Target, a bacterial addiction module antidote protein of the HigA family: MGVSRRTVNEVCTGKRTVTVETALMLAKVFDNTPDFWLNLQRRNDIWNVFHIPEKKARIDKARPLRDAFAGV

Starting antibody Fv, numbered sequentially along each chain: VH: QVQLVQSGGGVVQPRRSLRLSCAASGFTFSSYNMHWVRQAPGKGLEWVAVIWSNGINKYYADSVKGRFTVSRDNSKNTLYLQMNSLRAEDTSVYYCAREMRVTGSSGGFILALDTWGQGTLVTVSS VL: QPVLTQPPSASGSPGQRVTISCSGSSSLFGAIAVNWYQQLPGTAPKLLIYSNNKRPSGVPDRFSGSKSGTSASLAISGLQSEDEAVYYCAAPGSNDPNEVVFGGGTKLTVL

A model of the two together, with the target as the first chain:
Amino acid sequence: MGVSRRTVNEVCTGKRTVTVETALMLAKVFDNTPDFWLNLQRRNDIWNVFHIPEKKARIDKARPLRDAFAGV
Amino acid sequence: QVQLVQSGGGVVQPRRSLRLSCAASGFTFSSYNMHWVRQAPGKGLEWVAVIWSNGINKYYADSVKGRFTVSRDNSKNTLYLQMNSLRAEDTSVYYCAREMRVTGSSGGFILALDTWGQGTLVTVSS
Amino acid sequence: QPVLTQPPSASGSPGQRVTISCSGSSSLFGAIAVNWYQQLPGTAPKLLIYSNNKRPSGVPDRFSGSKSGTSASLAISGLQSEDEAVYYCAAPGSNDPNEVVFGGGTKLTVL
Repeated sequence: MGVSRRTVNEVCTGKRTVTVETALMLAKVFDNTPDFWLNLQRRNDIWNVFHIPEKKARIDKARPLRDAFAGV
Repeated sequence: QVQLVQSGGGVVQPRRSLRLSCAASGFTFSSYNMHWVRQAPGKGLEWVAVIWSNGINKYYADSVKGRFTVSRDNSKNTLYLQMNSLRAEDTSVYYCAREMRVTGSSGGFILALDTWGQGTLVTVSS
Repeated sequence: QPVLTQPPSASGSPGQRVTISCSGSSSLFGAIAVNWYQQLPGTAPKLLIYSNNKRPSGVPDRFSGSKSGTSASLAISGLQSEDEAVYYCAAPGSNDPNEVVFGGGTKLTVL
């Protein structure tokens, strides 16, 4: 099938990065959408960033652009 | 103890709006994705929506998309469901639920709801 | 959209073993975890089995889960009258990993 069982398991458990090429291949193999596989990657990446304290702290310091131009 | 306590249900007329609340305690609310699941009288469970712990990423069942909005206030440990343009088929018990955080080894992608609120009845009737 | 198929009912006598099946219509079924929920009459659902075969804290070991191919199974051994409930399998949607798909539920009667 062009994709190993280990590759599928590692993608599903968040241990392997999903490239666009891998997402397209997995979608063909499993007869679903590439977005499923890319969204698995997005879920994992966002989860991991928010559970690394220094990365979360940097994100929490960011301000909406509307606040930068509020005039005070 | 981990707890989800719901409020805000009731009887409303079609095309009106209602907001449900789900108050969390006993865990770090801001670290968990939260879901809404509903159950029509005498029927099975139907997933409605999820909001990720960041309060930004939101996903909906097709049956409610464009009418329902999920939101959260992490400073108040509270989850909300804003239900607009209500229809008779929205009549259900609405549950809030916490998405399990996966720890350790697992075989495959896990999307489990490990804590549920007590449920809130919404009746849409003319 | 994926469908999880369960028998609408099951029954057993006290002390017996009962199994409830859940079959997936998607080829993805083998790559994703199946979870099981118990809903006692008039109550919220409770997570019973996660990740195919794992029990949360407080769930007795007479409840067990398995998955093979396109089918998952919940087994209840030493059946008790308080096990009378509706049992749901659930899995992520095949096109959206944010979606939870539930089976139709199996009403277990303890005779």

All structures and binding outcomes below were computed, not measured.

## Variant 1

Light L28->S replaced a CDR-L1 leucine that packed against target F30, F36 and W37. The result was a large loss of predicted affinity. No reliable pose emerged. Serine was probably too small and polar to cover this aromatic patch.

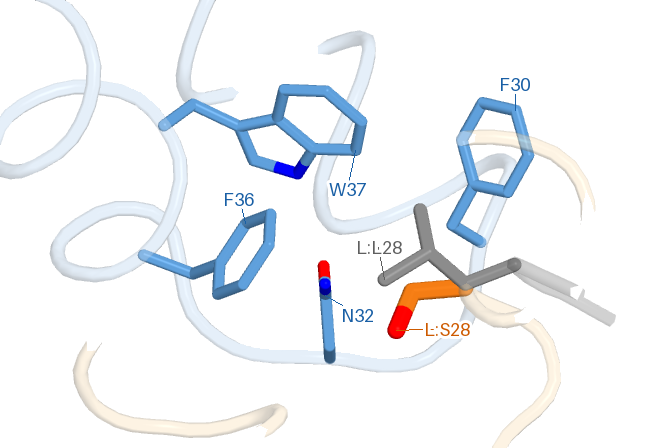
Light L28->S beside target F30, F36 and W37, with the old side chain gray, the new one orange and target residues blue. These views use one predicted model apiece and draw its polar contacts as dashes; only those that persist from model to model count as bonds in the text.

## Variant 2

Heavy F109->K, light S27->Q and light D96->E were combined. F109 had rested on target C12, L40 and R43, S27 had hydrogen-bonded to the target F30 backbone, and D96 had grazed target F36. This binder was predicted to bind much more weakly than the working design. Its pose was uncertain. Lysine near target R43 may have been unfavorable, but no substitution was isolated.

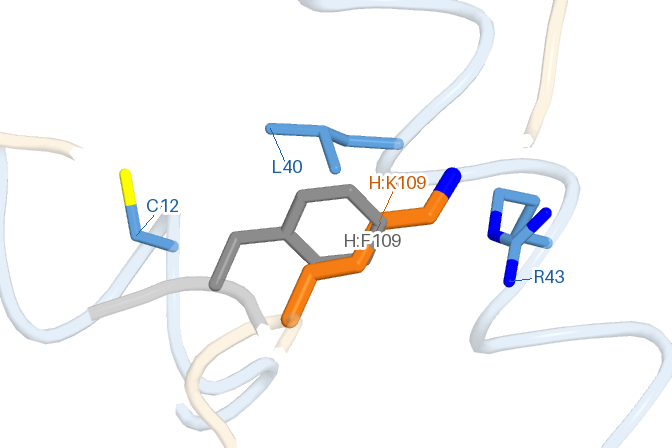
Heavy F109->K, overlaid on the earlier pose, with target C12, L40 and R43.

## Variant 3

Light D96->S altered the CDR-L3 aspartate that grazed target F36. The prediction put it ahead of the working design, and it was carried forward. Serine touched F36 just as lightly, so the benefit may have come from removing a charge beside an aromatic surface.

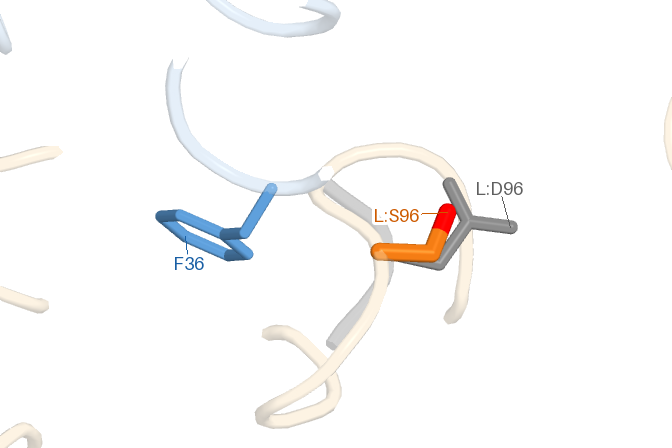
Light D96->S beside target F36.

## Variant 4

Heavy N33->F changed a CDR-H1 residue in marginal contact with target R43. Predicted affinity rose, and the substitution was kept.

The ring packed against target R43, I46 and W47, probably supplying nonpolar surface that asparagine lacked. Heavy S30 gained a hydrogen bond to target K56, and heavy S31 gained hydrogen bonds to target F50 and H51. Light N95 and P97 lost packing on target T33 and R43, respectively.

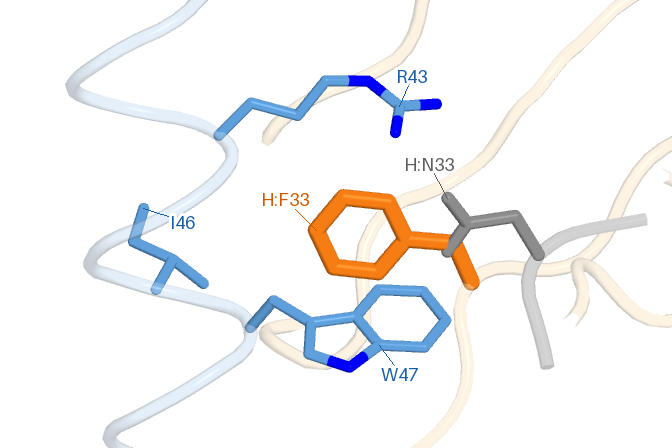
Heavy N33->F with target R43, I46 and W47.

## Variant 5

This variant combined heavy S31->T, S53->D and L111->R with light P97->L. On the target, S31 had hydrogen-bonded to F50 and H51, S53 had packed on F50, L111 on R43, and P97 on F36, N39 and L40, with a backbone hydrogen bond to R43.

Modelled binding was far weaker than the working design's, and no dependable pose was found. Repulsion between heavy R111 and target R43, or loss of the proline's loop constraint, could have contributed.

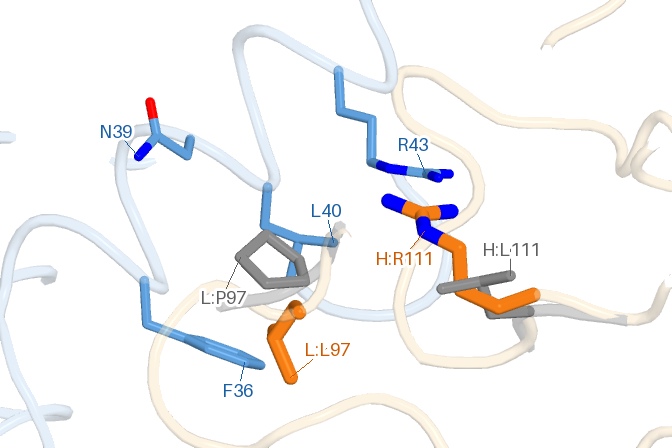
Light P97->L and heavy L111->R, overlaid on the earlier pose, with target F36, N39, L40 and R43.

## Variant 6

Light S96->F enlarged the residue at the edge of target F36. If tested, it would be expected to fall far behind the working design. The ring still only brushed F36, while heavy F109 lost its packing on target R43 and light P97 its hydrogen bond to that residue. The added bulk may have displaced neighboring loops.

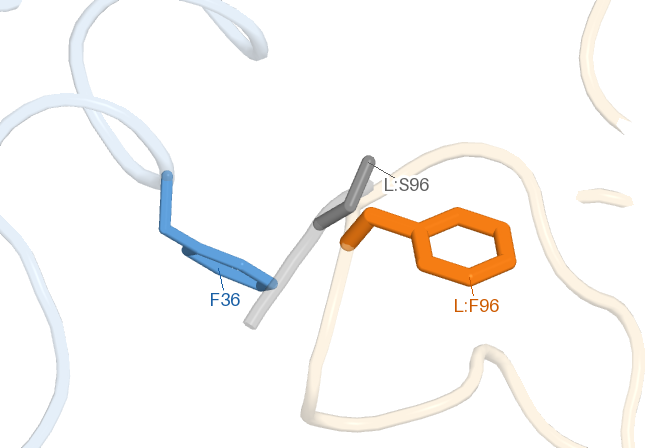
Light S96->F beside target F36.

## Variant 7

Heavy G108->Y accompanied light I32->V and N95->R. G108 had lightly touched target N9, C12 and T13, N95 had brushed target T33 and F36, and I32 had no steady contact. The combination gave a gain in predicted affinity, and all three were retained. Y108 grazed C12 and T13, R95 grazed F36, and V32 remained uninvolved, so the contacts did not explain the gain.

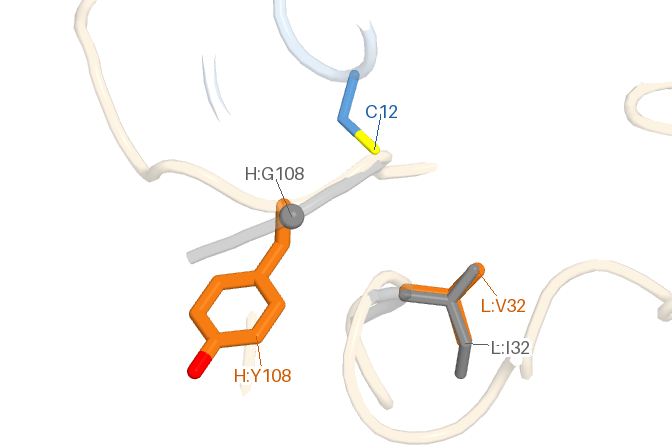
Heavy G108->Y and light I32->V with target C12.

## Variant 8

Heavy W52->Y exchanged a CDR-H2 ring that lay against target R42, R43 and I46. This binder was predicted to bind about as strongly as the working design, which stayed unchanged. Tyrosine kept the packing on R43 and I46, suggesting that the R42 contact was dispensable.

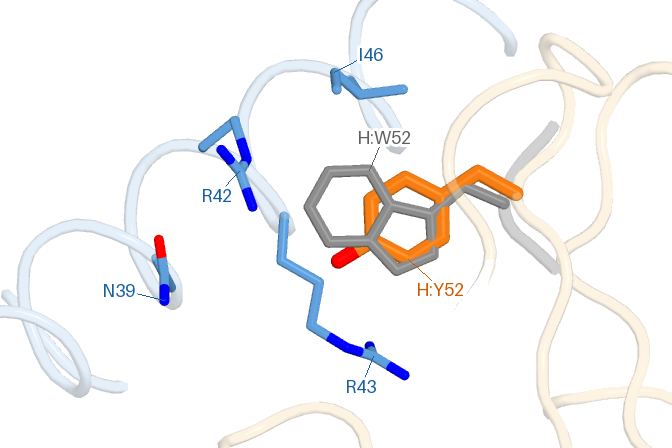
Heavy W52->Y with target N39, R42, R43 and I46.

## Variant 9

Heavy H35->D and L111->Y were made with light G93->I and N98->W. H35 had grazed target R43, L111 had packed against it, and N98 had hydrogen-bonded to it, while G93 had brushed target F36. The prediction placed this variant far behind the working design.

D35 and I93 made no steady contact, Y111 stayed on R43, and W98 packed on target N39 without the R43 hydrogen bond. Heavy F109 lost its packing on R43, and heavy Y32 and E99 theirs on target W47. New packing by heavy Y32 on target H51 and heavy Y108 on target C12 apparently did not compensate.

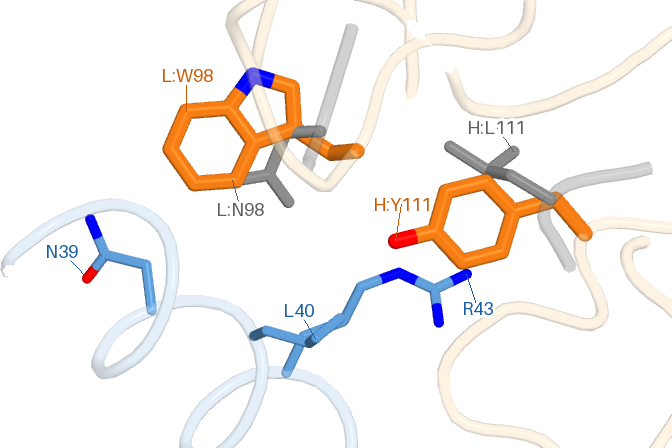
Light N98->W and heavy L111->Y with target N39, L40 and R43.

## Variant 10

Heavy F33->A removed the ring lying on target R43, I46 and W47. Predicted affinity dropped sharply. Alanine made no steady contact, and the hydrogen bonds from heavy S30 and S31 disappeared, suggesting that the ring also held CDR-H1 against the target.

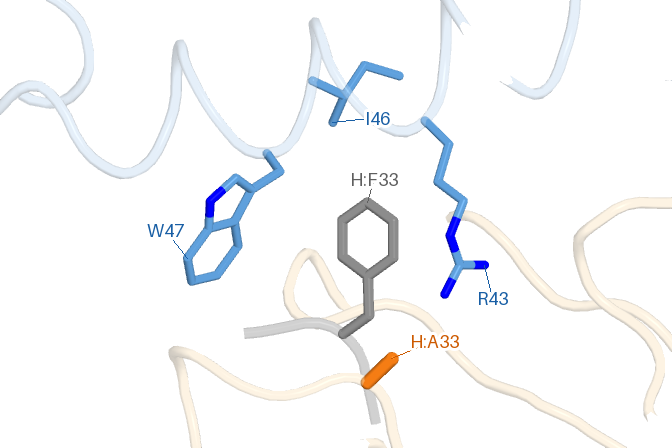
Heavy F33->A with target R43, I46 and W47.

## Variant 11

Heavy S106->G changed a CDR-H3 residue that skimmed target T13. Modelled binding was weaker than the working design's.

Glycine still skimmed T13. Heavy Y108 gained packing on T13, and heavy F109 gained a backbone hydrogen bond to target C12 and packing on target F36. However, F109 lost its packing on target R43, and heavy Y32 on target W47. A more flexible loop may have settled less favorably.

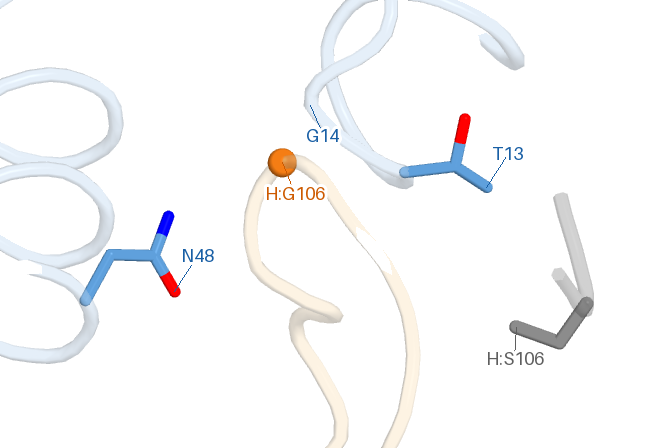
Heavy S106->G, with the old binder overlaid on the new pose, near target T13 and G14.

## Variant 12

Heavy G107->H, F109->Y and L111->D were joined by light S94->V. On the target, G107 had grazed N9, C12 and T13, F109 had packed on C12, L40 and R43, L111 had packed on R43, and the S94 backbone had hydrogen-bonded to N32. If tested, this variant would be expected to trail the working design by a wide margin.

H107 only grazed T13, and V94 kept its hydrogen bond. Y109 packed on target T13, G14 and L40, with a backbone hydrogen bond to C12, and D111 made no steady contact. Light P97 regained packing on R43, while light S27 lost its hydrogen bond to target F30. Losing CDR-H3 packing on R43 was a plausible cause.

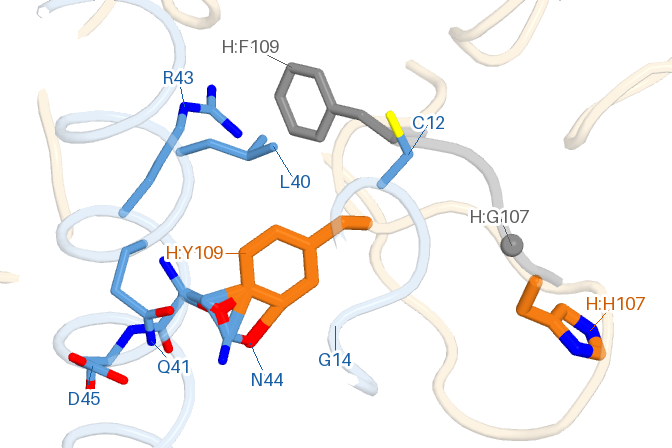
Heavy F109->Y and G107->H, with the old binder overlaid on the new pose, near target C12, G14, L40 and R43.

## Variant 13

Heavy Y32->T and F33->Q were combined with light A31->Y. Y32 had packed on target W47, F33 on target R43, I46 and W47, and A31 on target F30. A large loss of affinity was predicted, with no trustworthy pose. Removing both CDR-H1 rings probably mattered, although crowding by light Y31 could not be excluded.

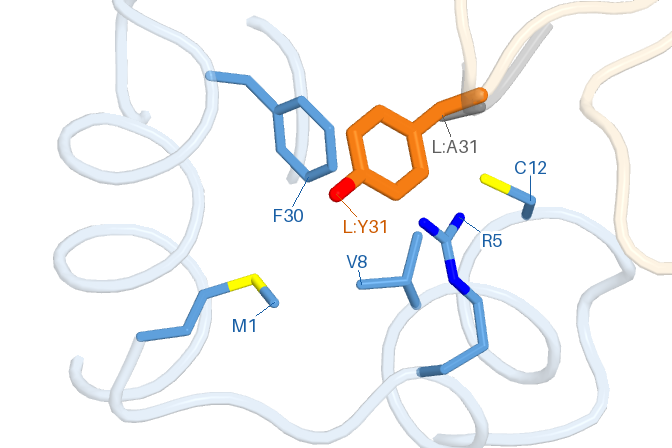
Light A31->Y, overlaid on the earlier pose, with target R5, V8, C12 and F30.

## Variant 14

Heavy W52->Y, I56->R and I110->T were made with light S27->A. W52 had packed on target R42, R43 and I46, and S27 had packed on target F30 and hydrogen-bonded to its backbone. Neither isoleucine had a steady contact. This binder was predicted to bind more strongly and became the working design.

Y52 retained R43 and I46, A27 kept only the packing on F30, and R56 and T110 stayed off the target. The contacts offered no explanation, and W52->Y alone had been about neutral.

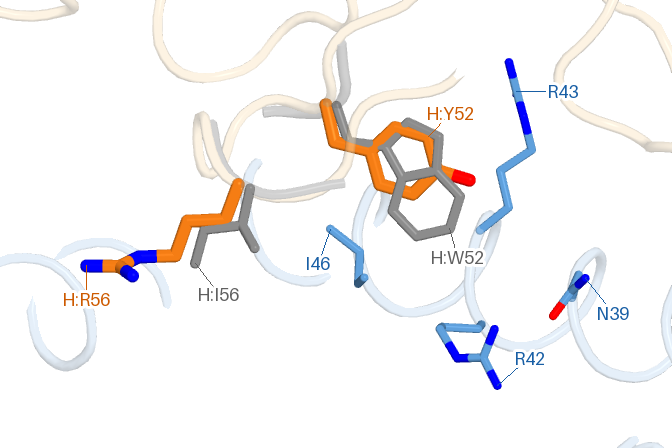
Heavy W52->Y and I56->R with target N39, R42, R43 and I46.

## Variant 15

Heavy L111->W enlarged a CDR-H3 residue resting on target R43. The prediction put it behind the working design. Tryptophan reached target L40 as well as R43, but heavy F109 lost its packing on R43, and light G30 and S94 lost backbone hydrogen bonds to target R5 and N32. The larger side chain may have crowded its neighbors.

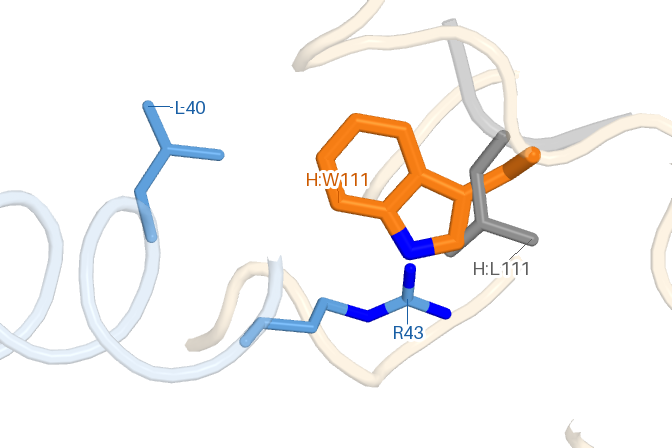
Heavy L111->W with target L40 and R43.

## Final design

The best design was variant 14: VH: QVQLVQSGGGVVQPRRSLRLSCAASGFTFSSYFMHWVRQAPGKGLEWVAVIYSNGRNKYYADSVKGRFTVSRDNSKNTLYLQMNSLRAEDTSVYYCAREMRVTGSSGYFTLALDTWGQGTLVTVSS VL: QPVLTQPPSASGSPGQRVTISCSGSSALFGAVAVNWYQQLPGTAPKLLIYSNNKRPSGVPDRFSGSKSGTSASLAISGLQSEDEAVYYCAAPGSRSPNEVVFGGGTKLTVL

It carried heavy N33->F, W52->Y, I56->R, G108->Y and I110->T, and light S27->A, I32->V, N95->R and D96->S. Its predicted binding was far stronger than the starting antibody's, and its interface was modelled with confidence.

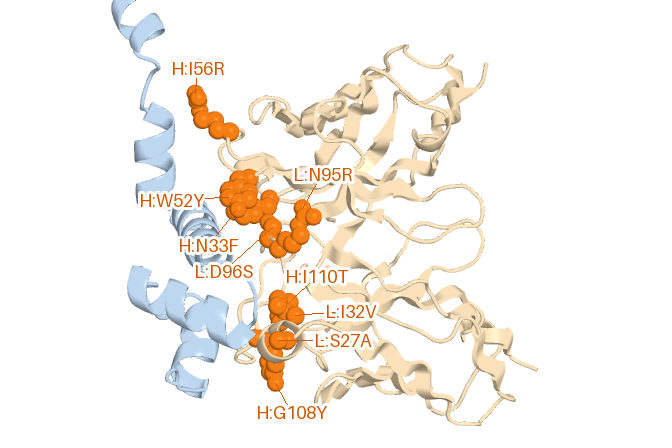
The final complex, with the target pale blue, the binder pale orange and side chains that differ from the start as orange spheres.

The predictions favored nonpolar cover for two target patches: an aromatic ring at heavy 33 against R43, I46 and W47, and leucine at light 28 against F30, F36 and W37. Heavy 52 accepted tryptophan or tyrosine. Target R43 was central, forming a salt bridge with heavy E99 and hydrogen bonds with light P97 and N98, while heavy F109 and L111 packed against it. Heavy S30 and S31 added hydrogen bonds at target F50, H51 and K56.

The predictions favored small, neutral serine at light 96. They disfavored shrinking heavy F33 or light L28, adding bulk at light 96 or heavy 111, and glycine at heavy 106. Every variant seen to lose the packing of heavy 109 on target R43 had lower predicted affinity, even when it gained contacts elsewhere.